# Shaping a nanobody against a KTSC domain-containing protein

The target is a KTSC domain-containing protein, or possibly one domain of it.

Target sequence: MNDENTRAPEGQTPARPDIALFPVESNQVKAIGYDSATETLAMQFKHGAGAIYHYPGVTKELHEALMAAESIGKFFGKHIKPLPFTKYAPEPVAETAQQAEEAA

Starting nanobody (VHH): EVQLVESGGGLVQAGGSLRLSCAASGFTISSYASDWYRQAPGKQRVVVASILKNGLTIYSNSVKGRFTISRDNAKNTVYLQMNSLKPEDTAVYYCAADRESYSSGDPDYWGQGTQVTVSS

Backbone model:
Amino acid sequence: MNDENTRAPEGQTPARPDIALFPVESNQVKAIGYDSATETLAMQFKHGAGAIYHYPGVTKELHEALMAAESIGKFFGKHIKPLPFTKYAPEPVAETAQQAEEAA
Amino acid sequence: EVQLVESGGGLVQAGGSLRLSCAASGFTISSYASDWYRQAPGKQRVVVASILKNGLTIYSNSVKGRFTISRDNAKNTVYLQMNSLKPEDTAVYYCAADRESYSSGDPDYWGQGTQVTVSS
Repeated sequence: MNDENTRAPEGQTPARPDIALFPVESNQVKAIGYDSATETLAMQFKHGAGAIYHYPGVTKELHEALMAAESIGKFFGKHIKPLPFTKYAPEPVAETAQQAEEAA
Repeated sequence: EVQLVESGGGLVQAGGSLRLSCAASGFTISSYASDWYRQAPGKQRVVVASILKNGLTIYSNSVKGRFTISRDNAKNTVYLQMNSLKPEDTAVYYCAADRESYSSGDPDYWGQGTQVTVSS
């Protein structure tokens, strides 16, 4: 296992990229994060088990429009929910929001 | 008395352009978000472009850089300029108006749709 400079995939499920989540005002959405380097939106919802969803292909413009929307939940359902996503196990990372990293 | 009327659809060759228009009557278009949806045969209706009440524009990834939504408040009309058209853009295009309220995911008003067919 000990490889000082190897980046090769190990054939396991990739770890969730570290994108810090910040609380938002919404009946449906608990928290949102964004990584501009990978153009990936991270979301957590108020309902369900607290899974974290990553939406690659969310441009900076789309993220800015989401954050400016009158209803974040409605905007999500209209413009983002149809996009491809990866679902990850729940993680309570809101208190470490200042540690949001571009390259996880 | 409230109406959205689309026009400008038709048959165009791949690589071509069309401009769709959506004329609103019975309400002020700028008081709503305006959307263009499309529905290909056998598929769900999906939003491809929106202009919010505050003027921000949003595009689906499939049309970004090729389509431009705009609003002319004096004419109470929303437009969709469609450039570099592909056969995959073939669909019925619907204009919709949306109050941006929290309580519903569906637009408040719909047009009847206009057919766009892109031949290869």

The site is mostly helical. Target Leu62, Ala65 and Phe75 offer nonpolar surface, accompanied by His79, the basic Lys74 and Lys78, and the acidic Glu61 and Glu70. Numbering runs sequentially along each chain and follows no antibody scheme.

All structures and outcomes here are computed, with nothing measured in a lab. Each mutant is made from the parent, meaning the best nanobody so far.

## 1. Lysine 53 to asparagine

Q: Lys53 in CDR2 forms a salt bridge with target Glu70. If it becomes asparagine, which way does predicted binding move?

A: Downward, most likely. The mutant cannot be placed reliably on the target, perhaps because a shorter, neutral side chain cannot keep the charge pair.

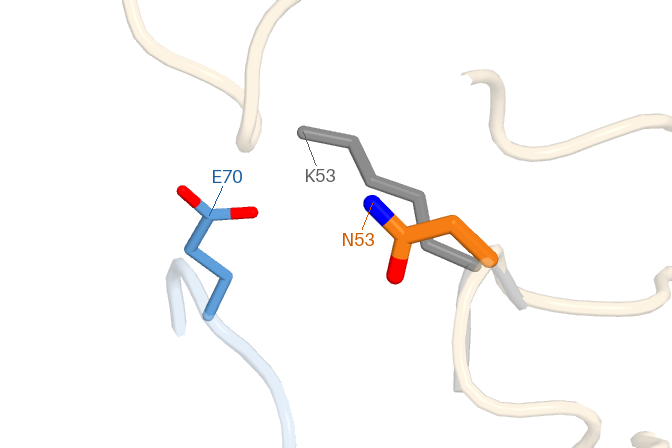
Lysine 53 (gray) to asparagine (orange) near target Glu70 (blue), with the mutant laid onto the parent's pose. Throughout, dashed lines are the polar contacts of just the one model drawn; the discussion ignores those that don't recur across predictions.

## 2. Isoleucine 58 to serine

Q: Ile58 in CDR2 rests against target Leu62, Phe75 and His79. With serine here, is predicted binding up, down or flat?

A: Down. No dependable binding arrangement emerges. Serine is probably too small and polar to cover this largely hydrophobic patch.

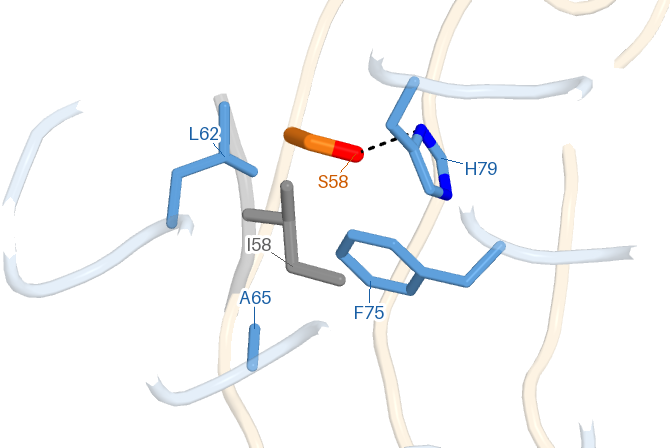
Isoleucine 58 to serine, with target Leu62, Ala65, Phe75 and His79.

## 3. Tyrosine 102 to serine

Q: Tyr102 in CDR3 grazes target Ser71. Does serine reduce predicted binding?

A: No, it increases it, and this mutant becomes the parent. Ser102 lightly contacts target Ser71 and Lys74, while nanobody Asp106 gains a backbone hydrogen bond to Lys74. A small polar residue may let the loop settle around that lysine.

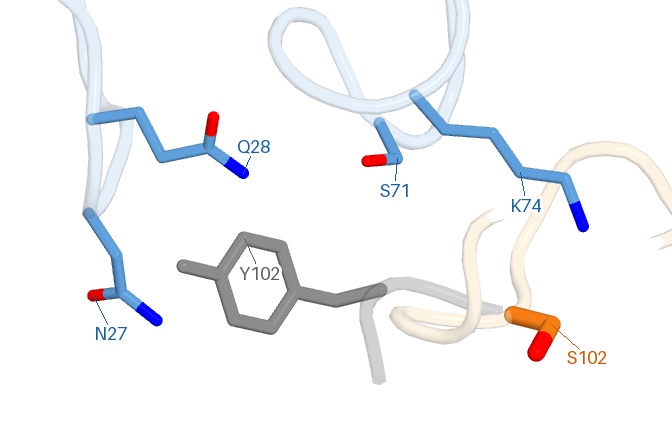
Tyrosine 102 to serine, with target Asn27, Gln28, Ser71 and Lys74.

## 4. Leucine 52 to valine

Q: Leu52 in CDR2 brushes target Ala65, Phe75 and His79. Does valine weaken the modelled interaction?

A: Yes, it weakens it. Val52 keeps only a faint contact with Phe75, suggesting that leucine's extra reach is useful.

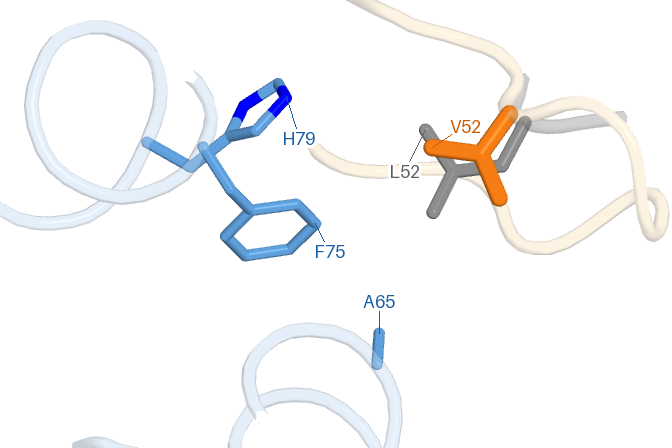
Leucine 52 to valine, with target Ala65, Phe75 and His79.

## 5. Lysine 53 to asparagine

Q: In the parent carrying Ser102, Lys53 still pairs with target Glu70. Does the asparagine mutant gain or lose predicted affinity?

A: It loses a great deal. Its placement is again uncertain, so the change in CDR3 apparently cannot make up for the missing salt bridge.

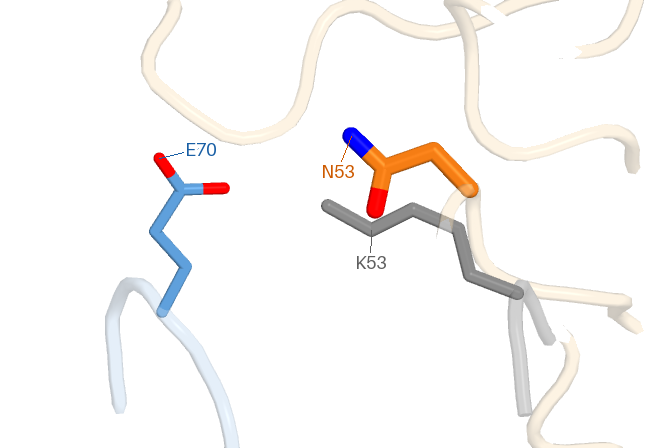
Lysine 53 to asparagine, with target Glu70.

## 6. Serine 102 to leucine

Q: Ser102 lightly contacts target Ser71 and Lys74. If the parent acquires leucine here, where does predicted binding go?

A: Downward, most likely. Leu102 just reaches target Lys74, and nanobody Ser104 and Asp106 lose their backbone hydrogen bonds to it. Since tyrosine also trails serine, bulk here probably disturbs the loop's fit.

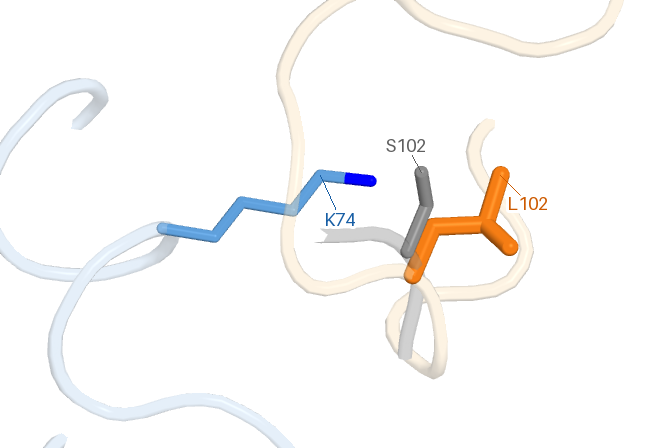
Serine 102 to leucine, with target Lys74.

## 7. Aspartate 98 to tryptophan

Q: Asp98 in CDR3 lies against target Lys74 and forms salt bridges with it and Lys78. Does tryptophan send predicted binding up or down, or leave it flat?

A: Far down. No convincing complex forms in the prediction. A large neutral ring cannot balance the lysines' charge and may also crowd them.

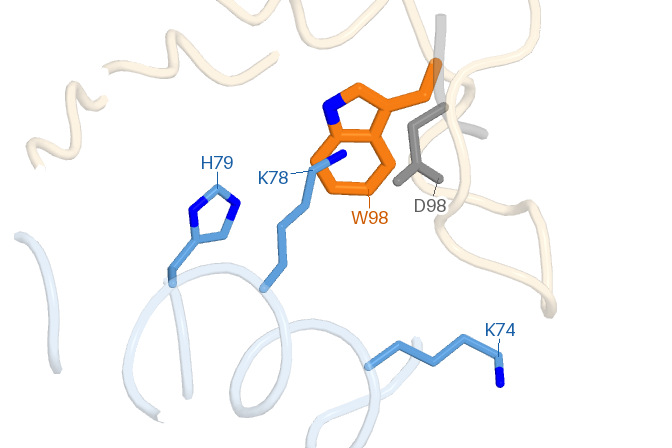
Aspartate 98 to tryptophan, with target Lys74, Lys78 and His79.

## 8. Glutamate 100 to leucine

Q: Glu100 in CDR3 skims target Glu70, Ser71 and Lys74. Does leucine reduce predicted binding?

A: Yes, it reduces it. Leu100 retains only a marginal contact with Glu70. The acid may help by attracting Lys74, though such light contacts leave the cause unclear.

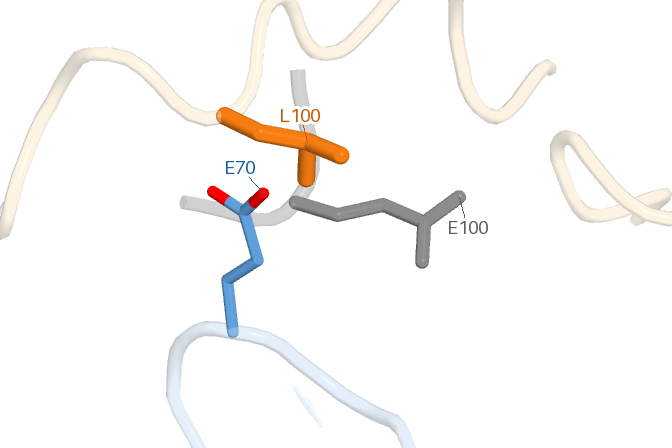
Glutamate 100 to leucine near target Glu70, with the parent laid onto the mutant's pose.

## 9. Glycine 105 to aspartate and proline 107 to alanine

Q: In CDR3, Gly105 grazes target Lys74, and Pro107 has no lasting target contact. Do aspartate at 105 and alanine at 107 together weaken the modelled interaction?

A: No, it is essentially unaffected, and the parent stays. Asp105 also only grazes Lys74, forming no salt bridge, and Ala107 finds no steady partner.

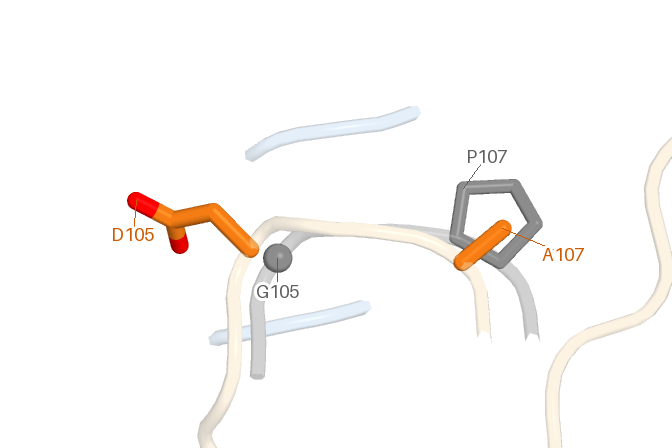
Glycine 105 to aspartate and proline 107 to alanine, with no target residue near enough to draw.

## 10. Isoleucine 58 to asparagine

Q: Ile58 covers target Leu62, Phe75 and His79. If it becomes asparagine, which way does predicted binding move?

A: Sharply downward, with no reliable placement. Asparagine is near isoleucine in size, so its polarity is the likelier problem.

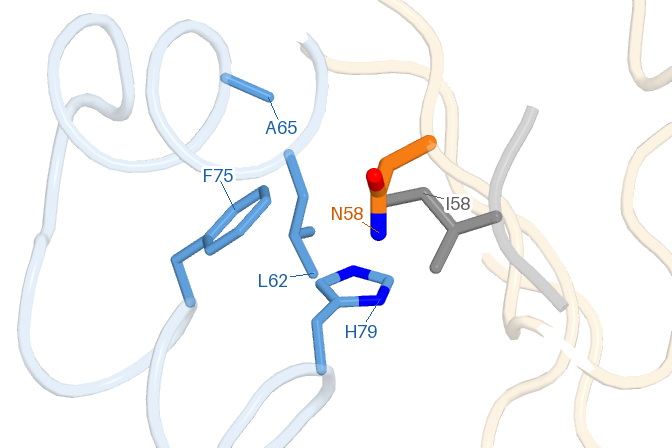
Isoleucine 58 to asparagine, with target Leu62, Ala65, Phe75 and His79.

## 11. Leucine 52 to phenylalanine

Q: Leu52 sits at the edge of contact with target Ala65, Phe75 and His79. With phenylalanine, is predicted binding up, down or flat?

A: Far down, and the nanobody's position becomes uncertain. With the smaller valine also worse, this space seems to suit leucine's size and shape.

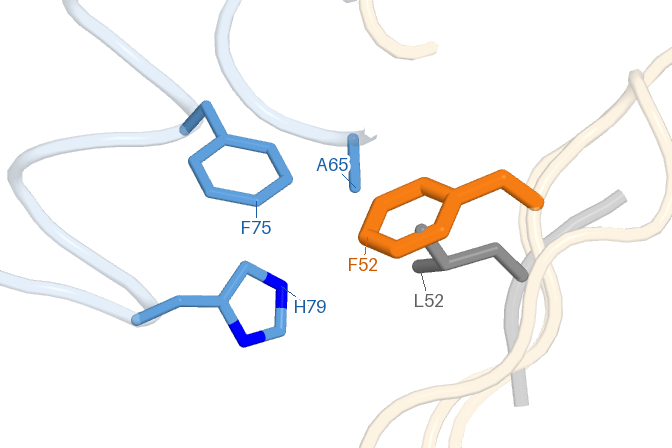
Leucine 52 to phenylalanine, with target Ala65, Phe75 and His79.

## 12. Isoleucine 58 to arginine

Q: Ile58 nestles against target Leu62, Phe75 and His79. Does arginine reduce predicted binding?

A: Yes, greatly. Arg58 still leans on Leu62 and hydrogen-bonds to the His79 backbone. Nanobody Leu52 now presses on target Phe75, and nanobody Glu100 gains a salt bridge to target Lys78 and a hydrogen bond to His79, while framework Val47 loses its packing against Lys78. The new contacts probably cannot repay the cost of putting a charge on a hydrophobic patch.

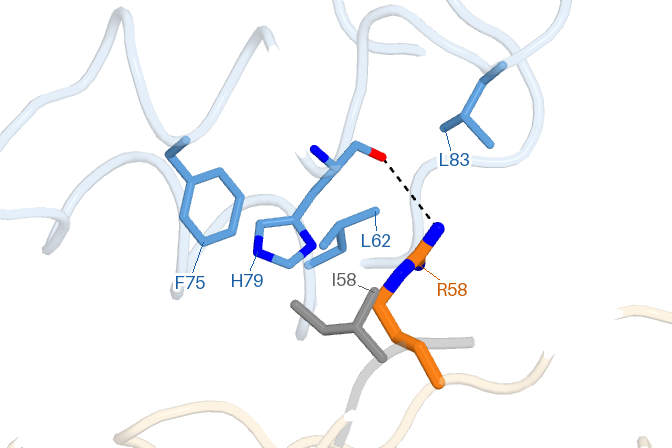
Isoleucine 58 to arginine, with target Leu62, Phe75, His79 and Leu83.

## 13. Serine 31 to glycine

Q: Ser31 in CDR1 makes no consistent target contact. Does the glycine mutant gain or lose predicted affinity?

A: Neither; it is about the same, and the parent is kept. Gly31 does not engage the target either, which likely explains the indifference.

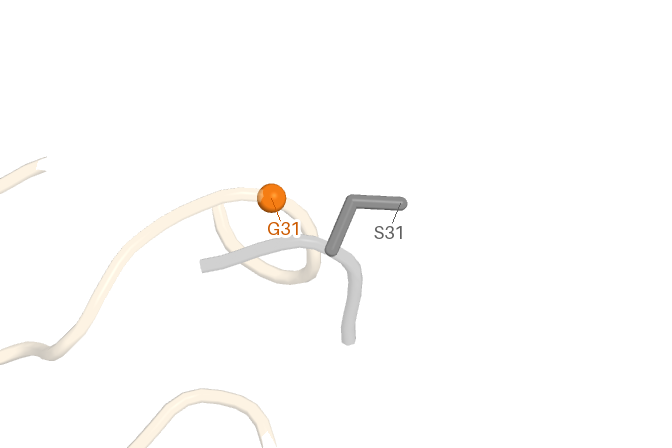
Serine 31 to glycine, with no target residue near enough to draw.

## 14. Glycine 105 to leucine

Q: Gly105 only brushes target Lys74. If the parent acquires leucine here, where does predicted binding go?

A: Upward, most likely, and this mutant becomes the parent. Leu105 lies against target Lys74, Gly77 and Lys78. Nanobody Arg99 and Ser102 gain backbone hydrogen bonds to Lys74, though Asp106 loses its own and framework Val47 stops packing against Lys78. Lysines have long hydrocarbon stems, and leucine probably helps by covering them, as neither glycine nor aspartate does.

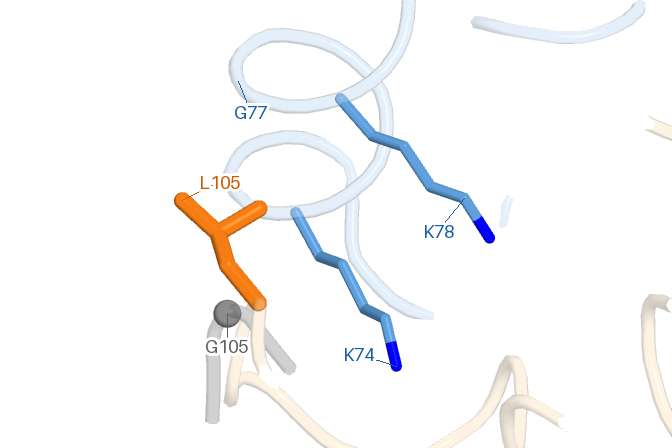
Glycine 105 to leucine, with target Lys74, Gly77 and Lys78.

## 15. Aspartate 98 to glutamate

Q: Asp98 forms salt bridges with target Lys74 and Lys78. Does glutamate weaken the modelled interaction?

A: Yes, severely. Glu98 keeps the bridge to Lys78 but merely rests against Lys74. Nanobody Ser102 and Ser104 lose their backbone hydrogen bonds to Lys74. In CDR2, Ile58 loses its packing against target Leu62, while Leu56 settles onto target Ala65. The charge is unchanged, so the extra length probably shifts the interface.

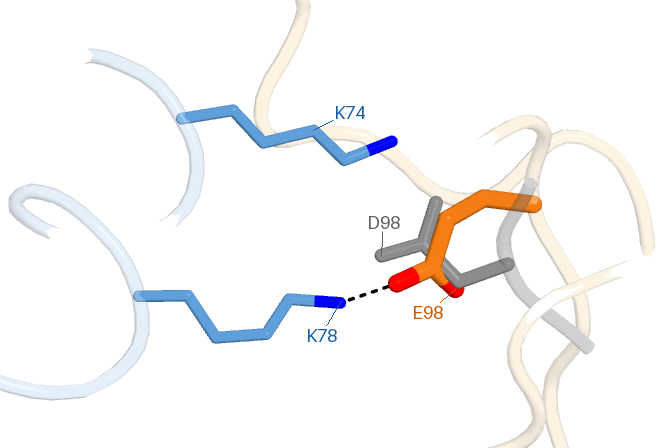
Aspartate 98 to glutamate, with target Lys74 and Lys78.

## 16. Isoleucine 58 to asparagine

Q: In the parent carrying Leu105, Ile58 still covers target Leu62, Phe75 and His79. Does the asparagine mutant gain or lose predicted affinity?

A: It loses heavily, again without a trustworthy placement. Added packing in CDR3 does not appear to replace this hydrophobic contact.

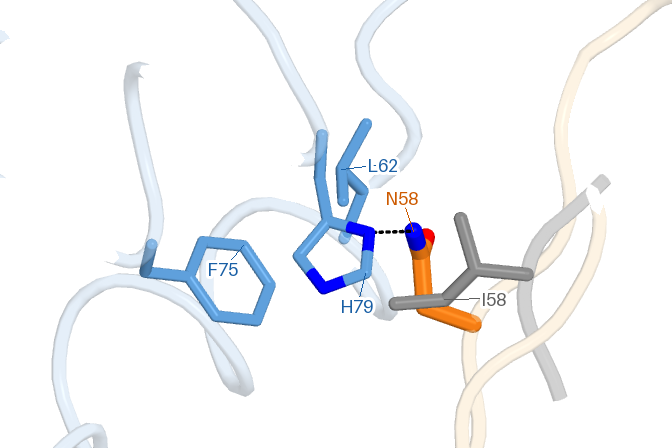
Isoleucine 58 to asparagine, with target Leu62, Phe75 and His79.

## 17. Asparagine 54 to serine and leucine 56 to phenylalanine

Q: In CDR2, Asn54 has no stable target contact, and Leu56 skims target Glu61 and Ala65. With serine at 54 and phenylalanine at 56, which way does predicted binding move?

A: Upward, most likely, and both mutations pass into the parent. Phe56 lies across target Glu61, Leu62 and Ala65, while Ser54 remains unengaged. The ring's broader coverage is a plausible reason, but neither mutation is tested alone, so the gain belongs to the pair.

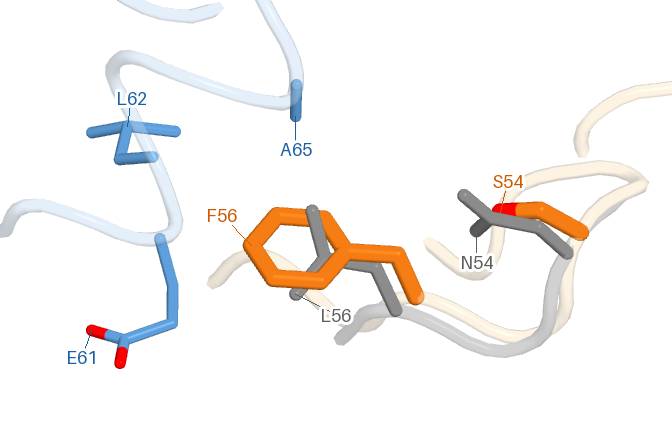
Leucine 56 to phenylalanine and asparagine 54 to serine, with target Glu61, Leu62 and Ala65.

## 18. Isoleucine 58 to glutamate

Q: Ile58 rests on target Leu62, Phe75 and His79. With glutamate, is predicted binding up, down or flat?

A: Far down, with no well-defined complex. Like the other polar replacements, glutamate is probably costly to bury against this patch.

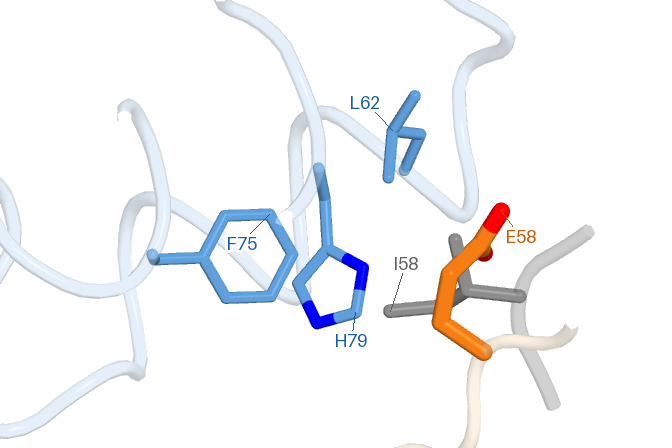
Isoleucine 58 to glutamate, with target Leu62, Phe75 and His79.

## The best design

The best design is mutant 17. It carries tyrosine 102 to serine, glycine 105 to leucine, asparagine 54 to serine and leucine 56 to phenylalanine. Its predicted binding is far better than the starting nanobody's, and its interface is modelled with confidence.

Final sequence: EVQLVESGGGLVQAGGSLRLSCAASGFTISSYASDWYRQAPGKQRVVVASILKSGFTIYSNSVKGRFTISRDNAKNTVYLQMNSLKPEDTAVYYCAADRESSSSLDPDYWGQGTQVTVSS

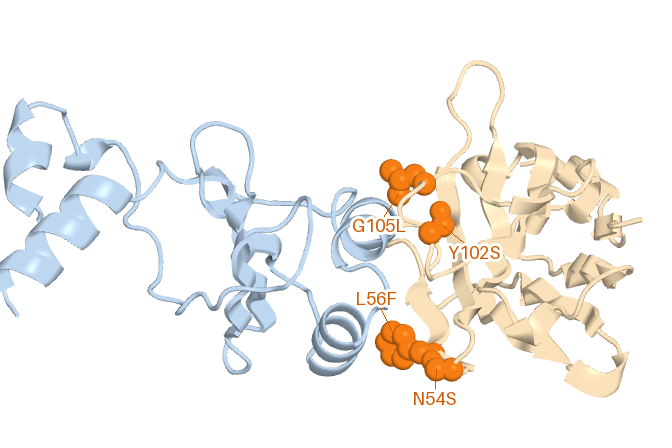
The whole final complex, with the target pale blue, the nanobody pale orange and side chains that differ from the start as orange spheres.

## What this target wants

Around target Lys74 and Lys78, the predictions favor precisely placed acids together with nonpolar cover. Nanobody Asp98 pairs with both lysines, the untested Asp35 pairs with Lys78, and Leu105 lies alongside them. Nanobody Arg99, Ser102 and Ser104 add backbone hydrogen bonds to Lys74. Position 98 does much better with aspartate than with glutamate or tryptophan, and position 102 is best kept small.

On the patch around target Leu62 and Phe75, they favor well-fitted hydrophobic side chains: isoleucine at nanobody position 58, leucine at 52, and phenylalanine at 56, tested only with serine at 54. They also favor keeping nanobody Lys53 opposite target Glu70, and nanobody Glu100 over leucine despite its nearness to that same acid.

The changes the predictions most discourage are polar or charged residues at nanobody position 58, a bulky ring at 52, loss of the positive charge at 53, and a longer side chain at 98.